Mutating a minibinder against a SprT-like protein

The target is a SprT-like domain-containing protein from Pseudomonadota.

Target sequence: MLTIRGGKQYEKRIAQITIDWAISNLSLGDKKFTLRLLIQALEDCYGECLPDKRRWLSDIPYSFVIKINAGMTIRDFVSTLIHEMIHVRQYIEDTWTHDGERECEELEMFLTDKLWQSGLI

Starting minibinder: QVLSTARRMYRIVVQAYPDSVPQAAELGAKYKAKLARRMAKATSPRAKQRVIDSVYDQYPEKADRRFGPNGGGGDDDDDDDDD

Predicted starting complex, target first:
């Protein structure tokens, strides 16, 4: 379940496309989780992913909030979303090592380029 | 490749503003013409890429100003030429 708050309507559409693509390309399609995307001004970062350990009625095992900074180029917006979705996978699969950023650094550009080549954006 | 990316942004805009499709098409034609003018002036591959990237970012922003919740106010203040 994905909800998107804030941002312009085209940003929400791009975010929907990007997240749906990332769910498929990170093999998250059969995982049960909720995701709230907040498009807003952020002072110190392009985005962040915060696992929400509280669960609504416990029938959905994972819940996340992703915040994405408003006002980036579309390329940076998409790349940052993919970065945060890699963290979602790390959390669900319990593969988060150290701060988790090495895997993001290795995959973000590759996956962003792959999305651009896909014809969806 | 890069021109097909610009066409995909048009698709995203019509999906985001479904009640304004004819107006989005008209605006898209203006940005296509702007892209052509600026590409003709760009003298290096890097300058050409900067033109493409800027039009890709500018078109949806303008669409939101016209068709978004507070839209309808800015048609004739758009200078869209230039550099």
């Amino acid at each position: 379940m994905l909800t998107i708050r804030g941002g312009k309507q085209y940003e929400k559409r791009i975010a929907q496309i990007t997240i749906d693509w990332a769910i498929s390309n990170l093999s998250l399609g059969d995982k049960k989780f909720t995701l709230r995307l907040l498009i807003q001004a952020l002072e110190d970062c392009y985005g962040e992913c915060l696992p929400d350990k509280r669960r609504w009625l416990s029938d959905i095992p994972y819940s996340f909030v992703i915040k994405i900074n408003a006002g980036m180029t579309i390329r940076d917006f998409v790349s940052t979303l993919i970065h945060e979705m890699i963290h979602v996978r790390q959390y669900i699969e319990d593969t988060w090592t150290h701060d988790g950023e090495r895997e993001c650094e290795e995959l973000e550009m590759f996956l962003t380029d792959k999305l651009w080549q896909s014809g969806l954006i | 490749q890069v021109l097909s990316t610009a066409r995909r942004m048009y698709r995203i805009v019509v999906q985001a503003y479904p009640d304004s499709v004819p107006q989005a098409a008209e605006l898209g034609a203006k940005y296509k013409a702007k892209l052509a003018r600026r590409m003709a002036k760009a003298t290096s591959p890097r300058a050409k890429q900067r033109v493409i990237d800027s039009v890709y970012d500018q078109y949806p922003e303008k669409a939101d100003r016209r068709f978004g919740p507070n839209g309808g106010g800015g048609d004739d203040d758009d200078d869209d030429d230039d550099d």

Nothing here has been tested at the bench; every structure and every effect on binding is a model's prediction.

Will Q15->T/A16->Y let the binder engage the target more strongly? Each step is compared with the reference, the best design so far, which for now is the starting one. In the binder's first helix, Q15 lies along the target's R13 and hydrogen-bonds to it, while A16 sits against the target's Q9 and Y10. No, binding is predicted to be far weaker, and the reference stays. The variant cannot be placed reliably, so its contacts are unknown. Tyrosine may be too big for alanine's spot, or threonine too short to reach R13.

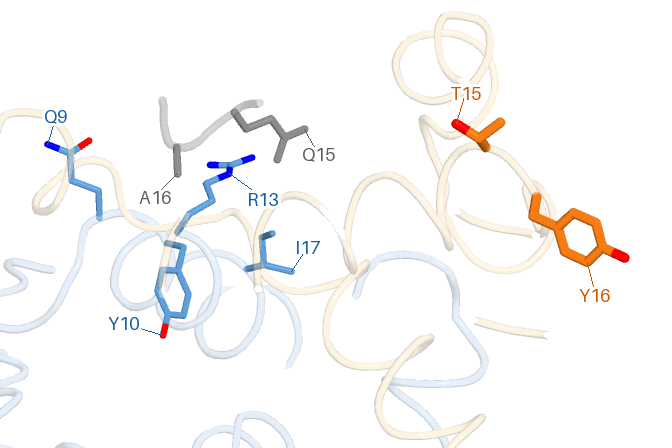
Q15->T/A16->Y laid onto the reference's pose near target Q9, Y10, R13 and I17, with old side chains gray, new ones orange and target residues blue. These views use one predicted model apiece and draw its polar contacts as dashes; a bond that most other predictions lack is treated as absent in the text.

By the best estimate, does P60->V/F67->W strengthen, weaken or preserve binding? Both sit in the binder's third helix, where P60 touches the target's Y10 and F67 makes no lasting contact. It strengthens binding, by this estimate, and the variant becomes the reference. V60 reaches the target's I74 as well as Y10, and the binder's D53 gains a salt bridge to the target's R75. W67 stays off the interface. Replacing proline may steady the helix and add hydrophobic contact, though this step cannot divide the credit between the mutations.

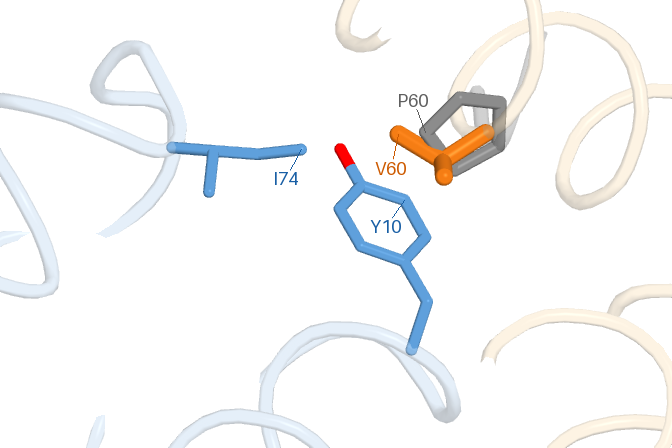
P60->V beside target Y10 and I74.

Suppose V60->L/E61->Q were present. Would this become a poorer binder? V60 touches the target's Y10 and I74, and E61 forms a salt bridge with the target's K8 and a hydrogen bond to Y10. No, it is predicted to be a better one, and both mutations carry forward. L60 keeps valine's partners, Q61 only grazes Y10, and the binder's Y17 now leans on that ring. Leucine may fill the space better and is more at home in a helix. The lost salt bridge appears to be affordable.

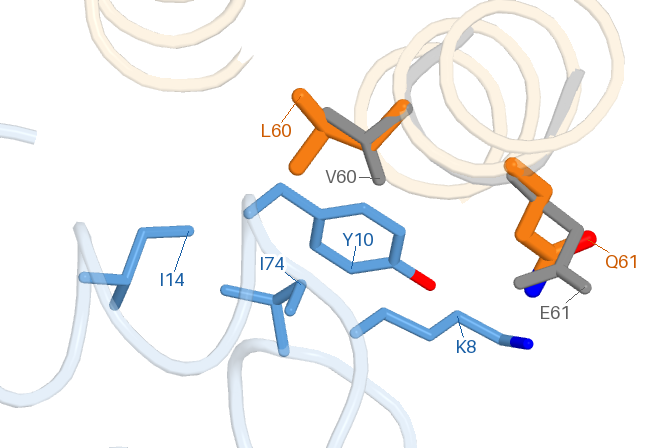
V60->L/E61->Q with target K8, Y10, I14 and I74.

Would R11->Q/L60->D compromise the binder's hold? R11, in the first helix, hydrogen-bonds to the backbone of the target's G119 and L120, while L60 rests against the target's Y10 and I74. Yes, the predicted hold is far weaker, so the reference stands. No dependable bound arrangement emerges. Aspartate would bring a charge into a hydrophobic patch, and glutamine lacks arginine's reach, so either could be responsible.

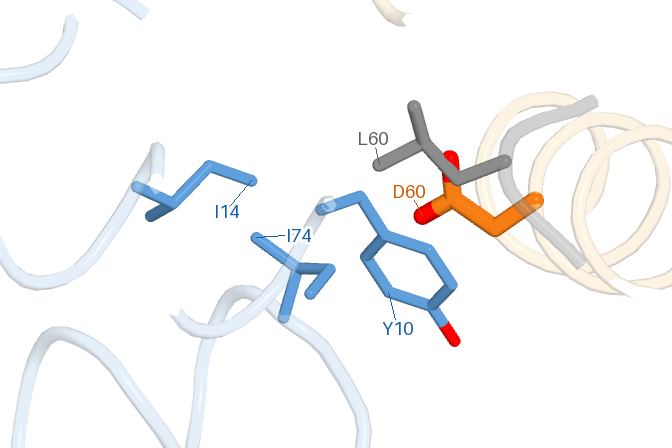
L60->D laid onto the reference's pose near target Y10, I14 and I74.

Is A16->M/Q61->Y likely to hurt the interaction? The binder's A16 is tucked against the target's Q9 and Y10, and Q61 just brushes Y10. Yes, it is expected to hurt badly, and neither mutation is kept. Where this variant would sit is uncertain. A larger residue at 16 has again accompanied a steep decline, which suggests limited room, although the new tyrosine could also interfere.

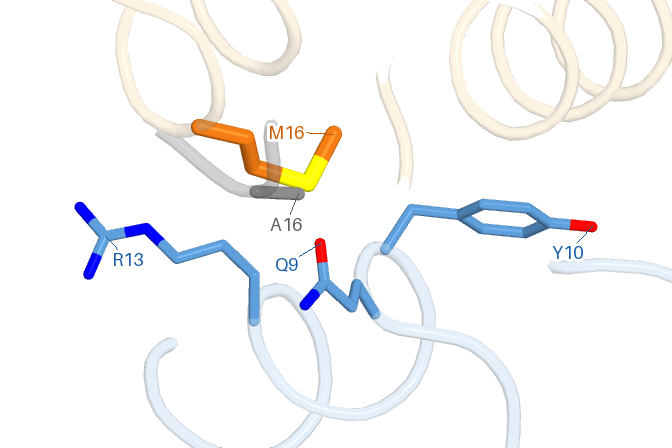
A16->M near target Q9, Y10 and R13.

Will L60->A let the binder engage more strongly? The leucine spans the target's Y10 and I74. No, the computed binding is weaker, and leucine stays. A60 still touches Y10 but loses I74, and the binder's R8 loses a hydrogen bond to the backbone of the target's I121. With only one mutation involved, the side chain at 60 accounts for the difference, probably because a methyl group leaves the patch underfilled.

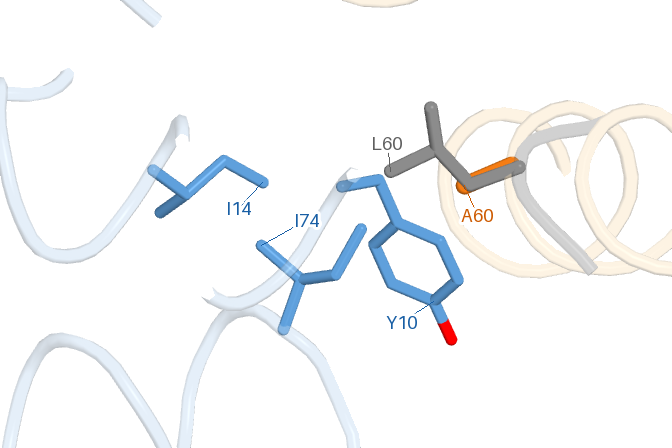
L60->A with target Y10, I14 and I74.

What is the best estimate for D57->Y: stronger, weaker or unchanged binding? D57, in the binder's third helix, touches the target's T73 and hydrogen-bonds to the backbone of I74. Weaker, by this estimate, so aspartate remains. Y57 lies against the target's M72, T73 and I74 and hydrogen-bonds to the backbone of G71 and M72, but the bond to I74 is gone. A short carboxylate is well suited to accepting a bond from a backbone NH, and that fit may be worth more than the ring's broader contact.

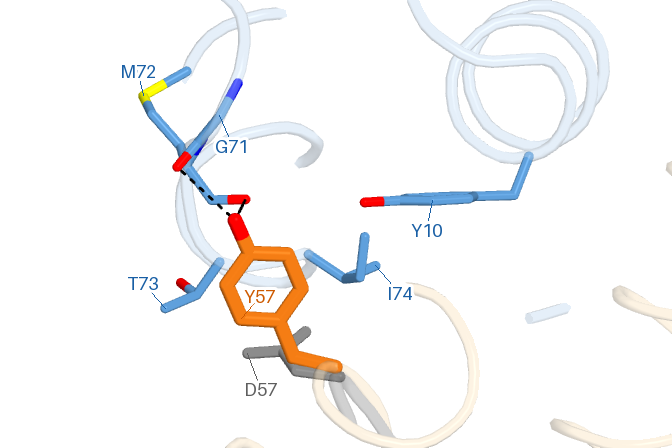
D57->Y with target Y10, G71, M72, T73 and I74.

Suppose L60->V were present. Would the binder be poorer for it? L60 meets the target's Y10 and I74. Yes, it is modelled as poorer, and the reference is unchanged. Valine touches the same residues, so the contacts alone do not explain the decline; its shorter reach or lower helix preference might. This reversal suggests that leucine contributed to the gain from V60->L/E61->Q.

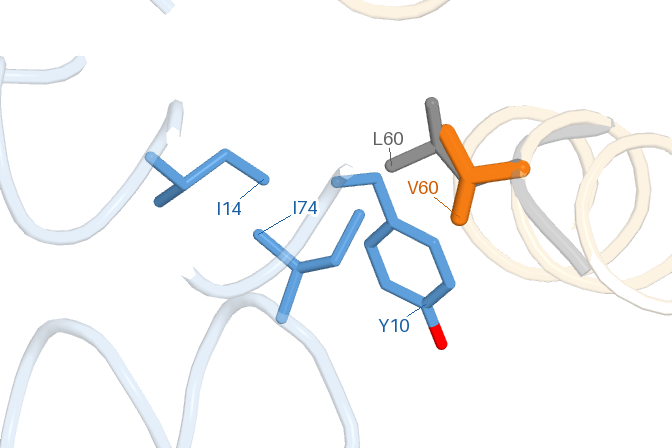
L60->V with target Y10, I14 and I74.

Would D57->L/L60->I loosen the binder's hold? D57 touches the target's T73 and bonds to the I74 backbone, while L60 contacts Y10 and I74. Yes, the hold is predicted to loosen greatly, and both mutations are dropped. The variant has no trustworthy position on the target. Leucine's side chain cannot make aspartate's hydrogen bond, and isoleucine branches close to the backbone as valine does, so both may carry a cost.

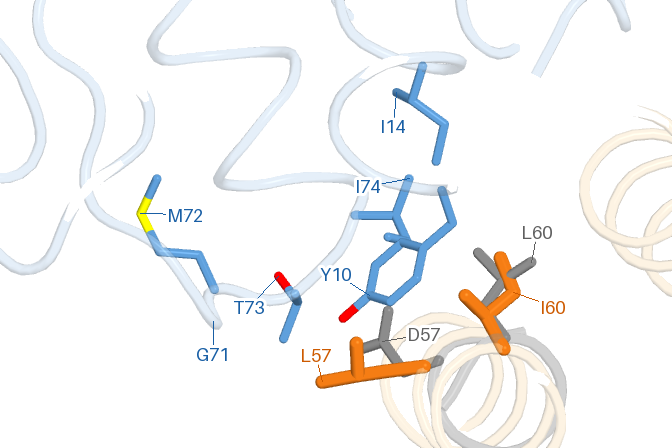
D57->L/L60->I with target Y10, I14, G71, M72, T73 and I74.

Might R8->P/Q15->F hurt the interaction? In the binder's first helix, R8 lies against the target's G119 and I121 and hydrogen-bonds to the I121 backbone, while Q15 bonds to the target's R13. Yes, the predicted harm is large, and the reference holds. The binding geometry is left unresolved. Neither new side chain can make those hydrogen bonds, and proline could also distort the helix.

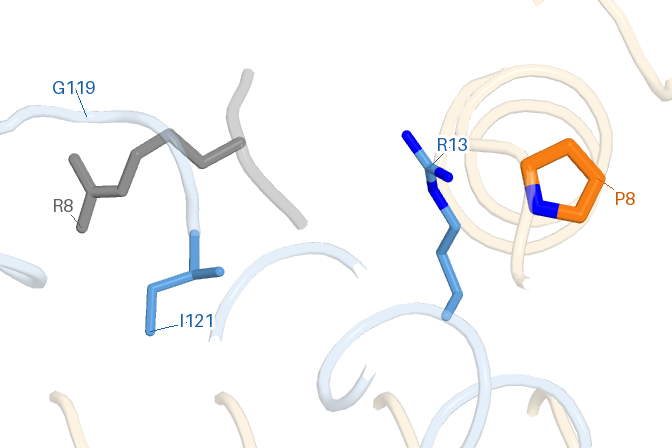
R8->P laid onto the reference's pose near target R13, G119 and I121.

Will R8->M/Y56->F let the binder grip more strongly? R8 touches the target's G119 and I121. Y56, in the third helix, nestles against the target's I74, W116 and I121, and both binder residues hydrogen-bond to the I121 backbone. No, the modelled grip is far weaker, so both are retained. No convincing complex is found. The replacements keep much of the original bulk but remove the polar tips, which suggests that polar contact with the end of the target chain matters, without showing which residue matters more.

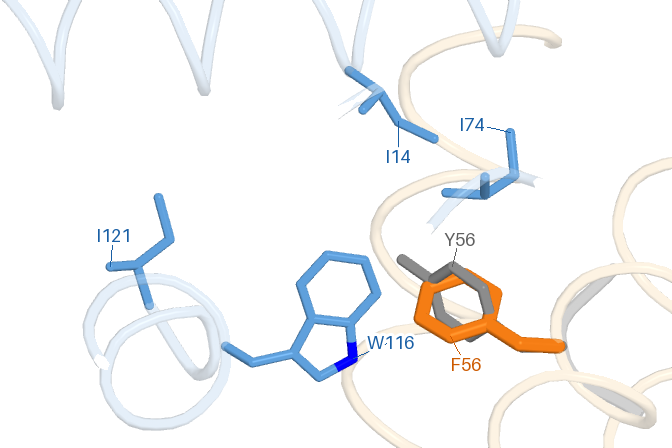
Y56->F with target I14, I74, W116 and I121.

Is Q15->Y/A16->F estimated to strengthen, weaken or preserve binding? The binder's Q15 hydrogen-bonds to the target's R13, and A16 sits against the target's Q9 and Y10. It weakens binding sharply, by this estimate, and is set aside. The new contacts cannot be read with any confidence. Tyrosine, methionine and phenylalanine at 16 have all come with large losses, which fits crowding against the target's helix, though none was tried alone.

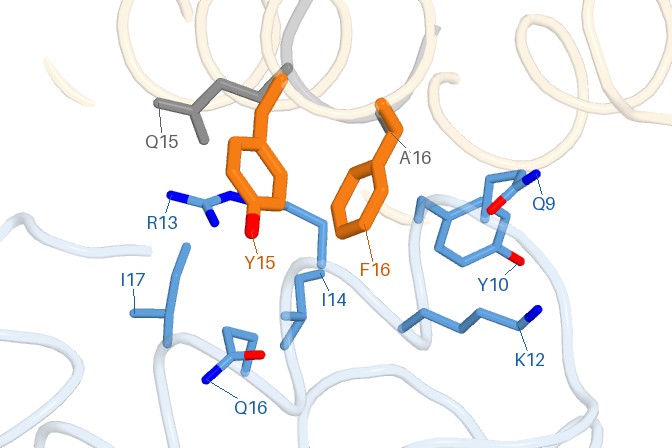
Q15->Y/A16->F laid onto the reference's pose near target Q9, Y10, R13 and I14.

Suppose R8->Y/L60->I were present. Would this make a poorer binder? R8 contacts the target's G119 and bonds to the I121 backbone, and L60 lies against the target's Y10 and I74. Yes, a much poorer one in the prediction, and the reference stays. Its placement is again in doubt. A rigid ring may be unable to follow arginine's path to I121, but isoleucine at 60 was also part of an earlier large loss, so the blame cannot be assigned.

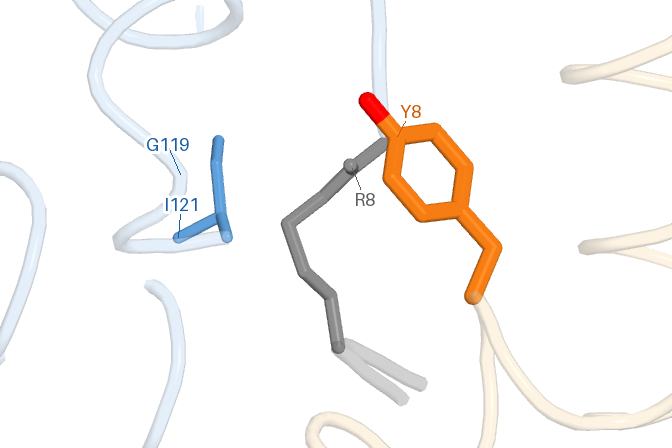
R8->Y laid onto the reference's pose near target G119 and I121.

Would Q15->Y/L60->F compromise the hold on the target? Q15 runs alongside the target's R13 and bonds to it, while L60 touches the target's Y10 and I74. Yes, the computed hold is weaker, and neither mutation carries forward. Y15 still touches R13 but loses the hydrogen bond, while F60 keeps leucine's partners and adds the target's I14. The lost bond or an awkward ring fit may outweigh that extra contact. Since the complex still forms with Y15, phenylalanine at 16 looks the likelier cause of the larger loss with Q15->Y/A16->F.

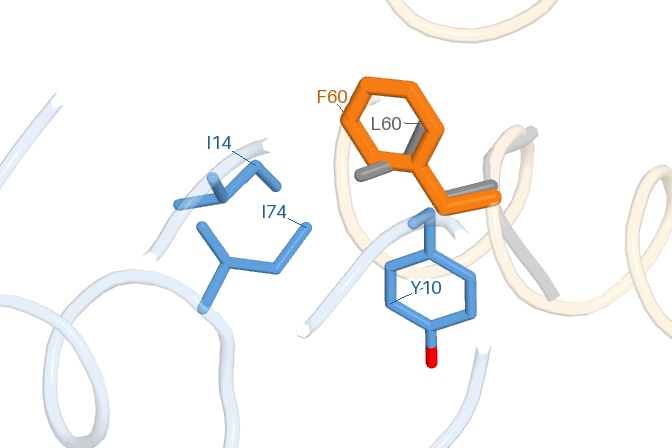
L60->F with target Y10, I14 and I74.

Is W67->F likely to hurt the interaction? W67, in the binder's third helix, has no consistent contact with the target. No, it is predicted to help a great deal, and this variant becomes the reference. The restored phenylalanine also stays clear of the target, so contacts do not explain the gain; it may suit the binder's own fold better. The earlier gain from P60->V/F67->W therefore probably came from position 60, despite the tryptophan.

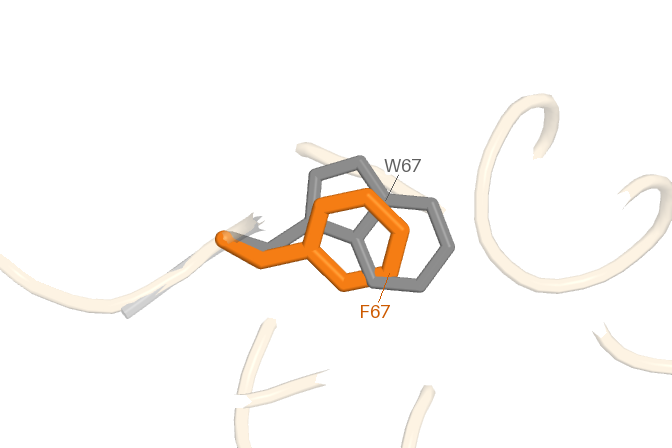
W67->F, with no target residue close enough to be drawn.

Will Q15->E let the binder engage the target more strongly? The glutamine rests along the target's R13 and hydrogen-bonds to it. No, it is predicted to bind about as strongly, and Q15 stays. E15 keeps the contact and forms a salt bridge with R13. The attraction may be offset by the cost of drawing charged groups away from water.

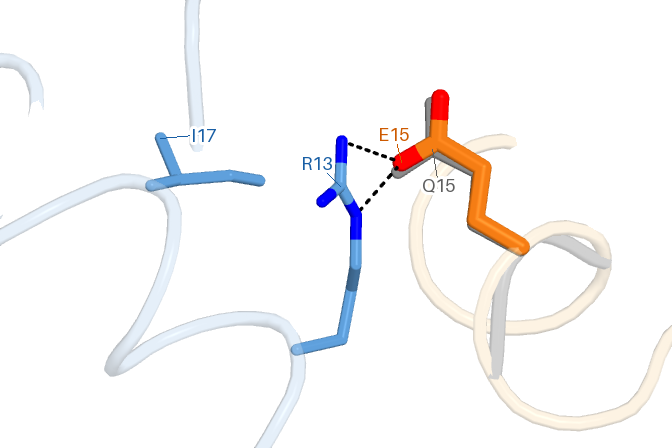
Q15->E with target R13 and I17.

The best design overall carries P60->L/E61->Q relative to the start, with F67 back in place. It is predicted to bind far better than the starting design, and its interface is modelled with confidence.

Final minibinder: QVLSTARRMYRIVVQAYPDSVPQAAELGAKYKAKLARRMAKATSPRAKQRVIDSVYDQYLQKADRRFGPNGGGGDDDDDDDDD

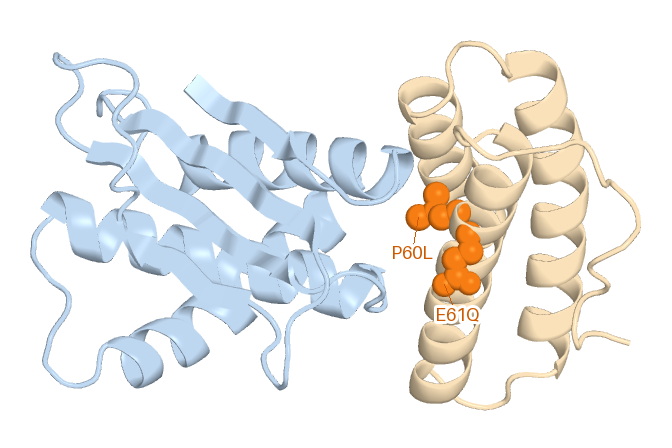
The whole final complex, with the target pale blue, the binder pale orange and the side chains that differ from the start as orange spheres.

For this target, the predictions favor a binder that combines a well-fitted hydrophobic contact with hydrogen bonds to the target's backbone. The clearest preferences are leucine at binder position 60, against the target's Y10 and I74, and aspartate at 57, bonding to the I74 backbone. Away from the interface, phenylalanine at 67 is strongly preferred to tryptophan. At 15, glutamine or glutamate serves as a polar partner for the target's R13, while 61 can do without a negative charge.

Evidence from paired mutations, which is less certain, favors a small residue at binder position 16, arginines at 8 and 11 for the target's G119 to I121 loop, and tyrosine at 56 against the target's I74, W116 and I121. The binder's I12, Y17, D53 and D64 also contact the target but were never varied. The predictions argue against bulk at 16, a shortened or charged side chain at 60, and trading hydrogen-bonding groups for rings or hydrophobic chains, even when the replacement touches more of the target.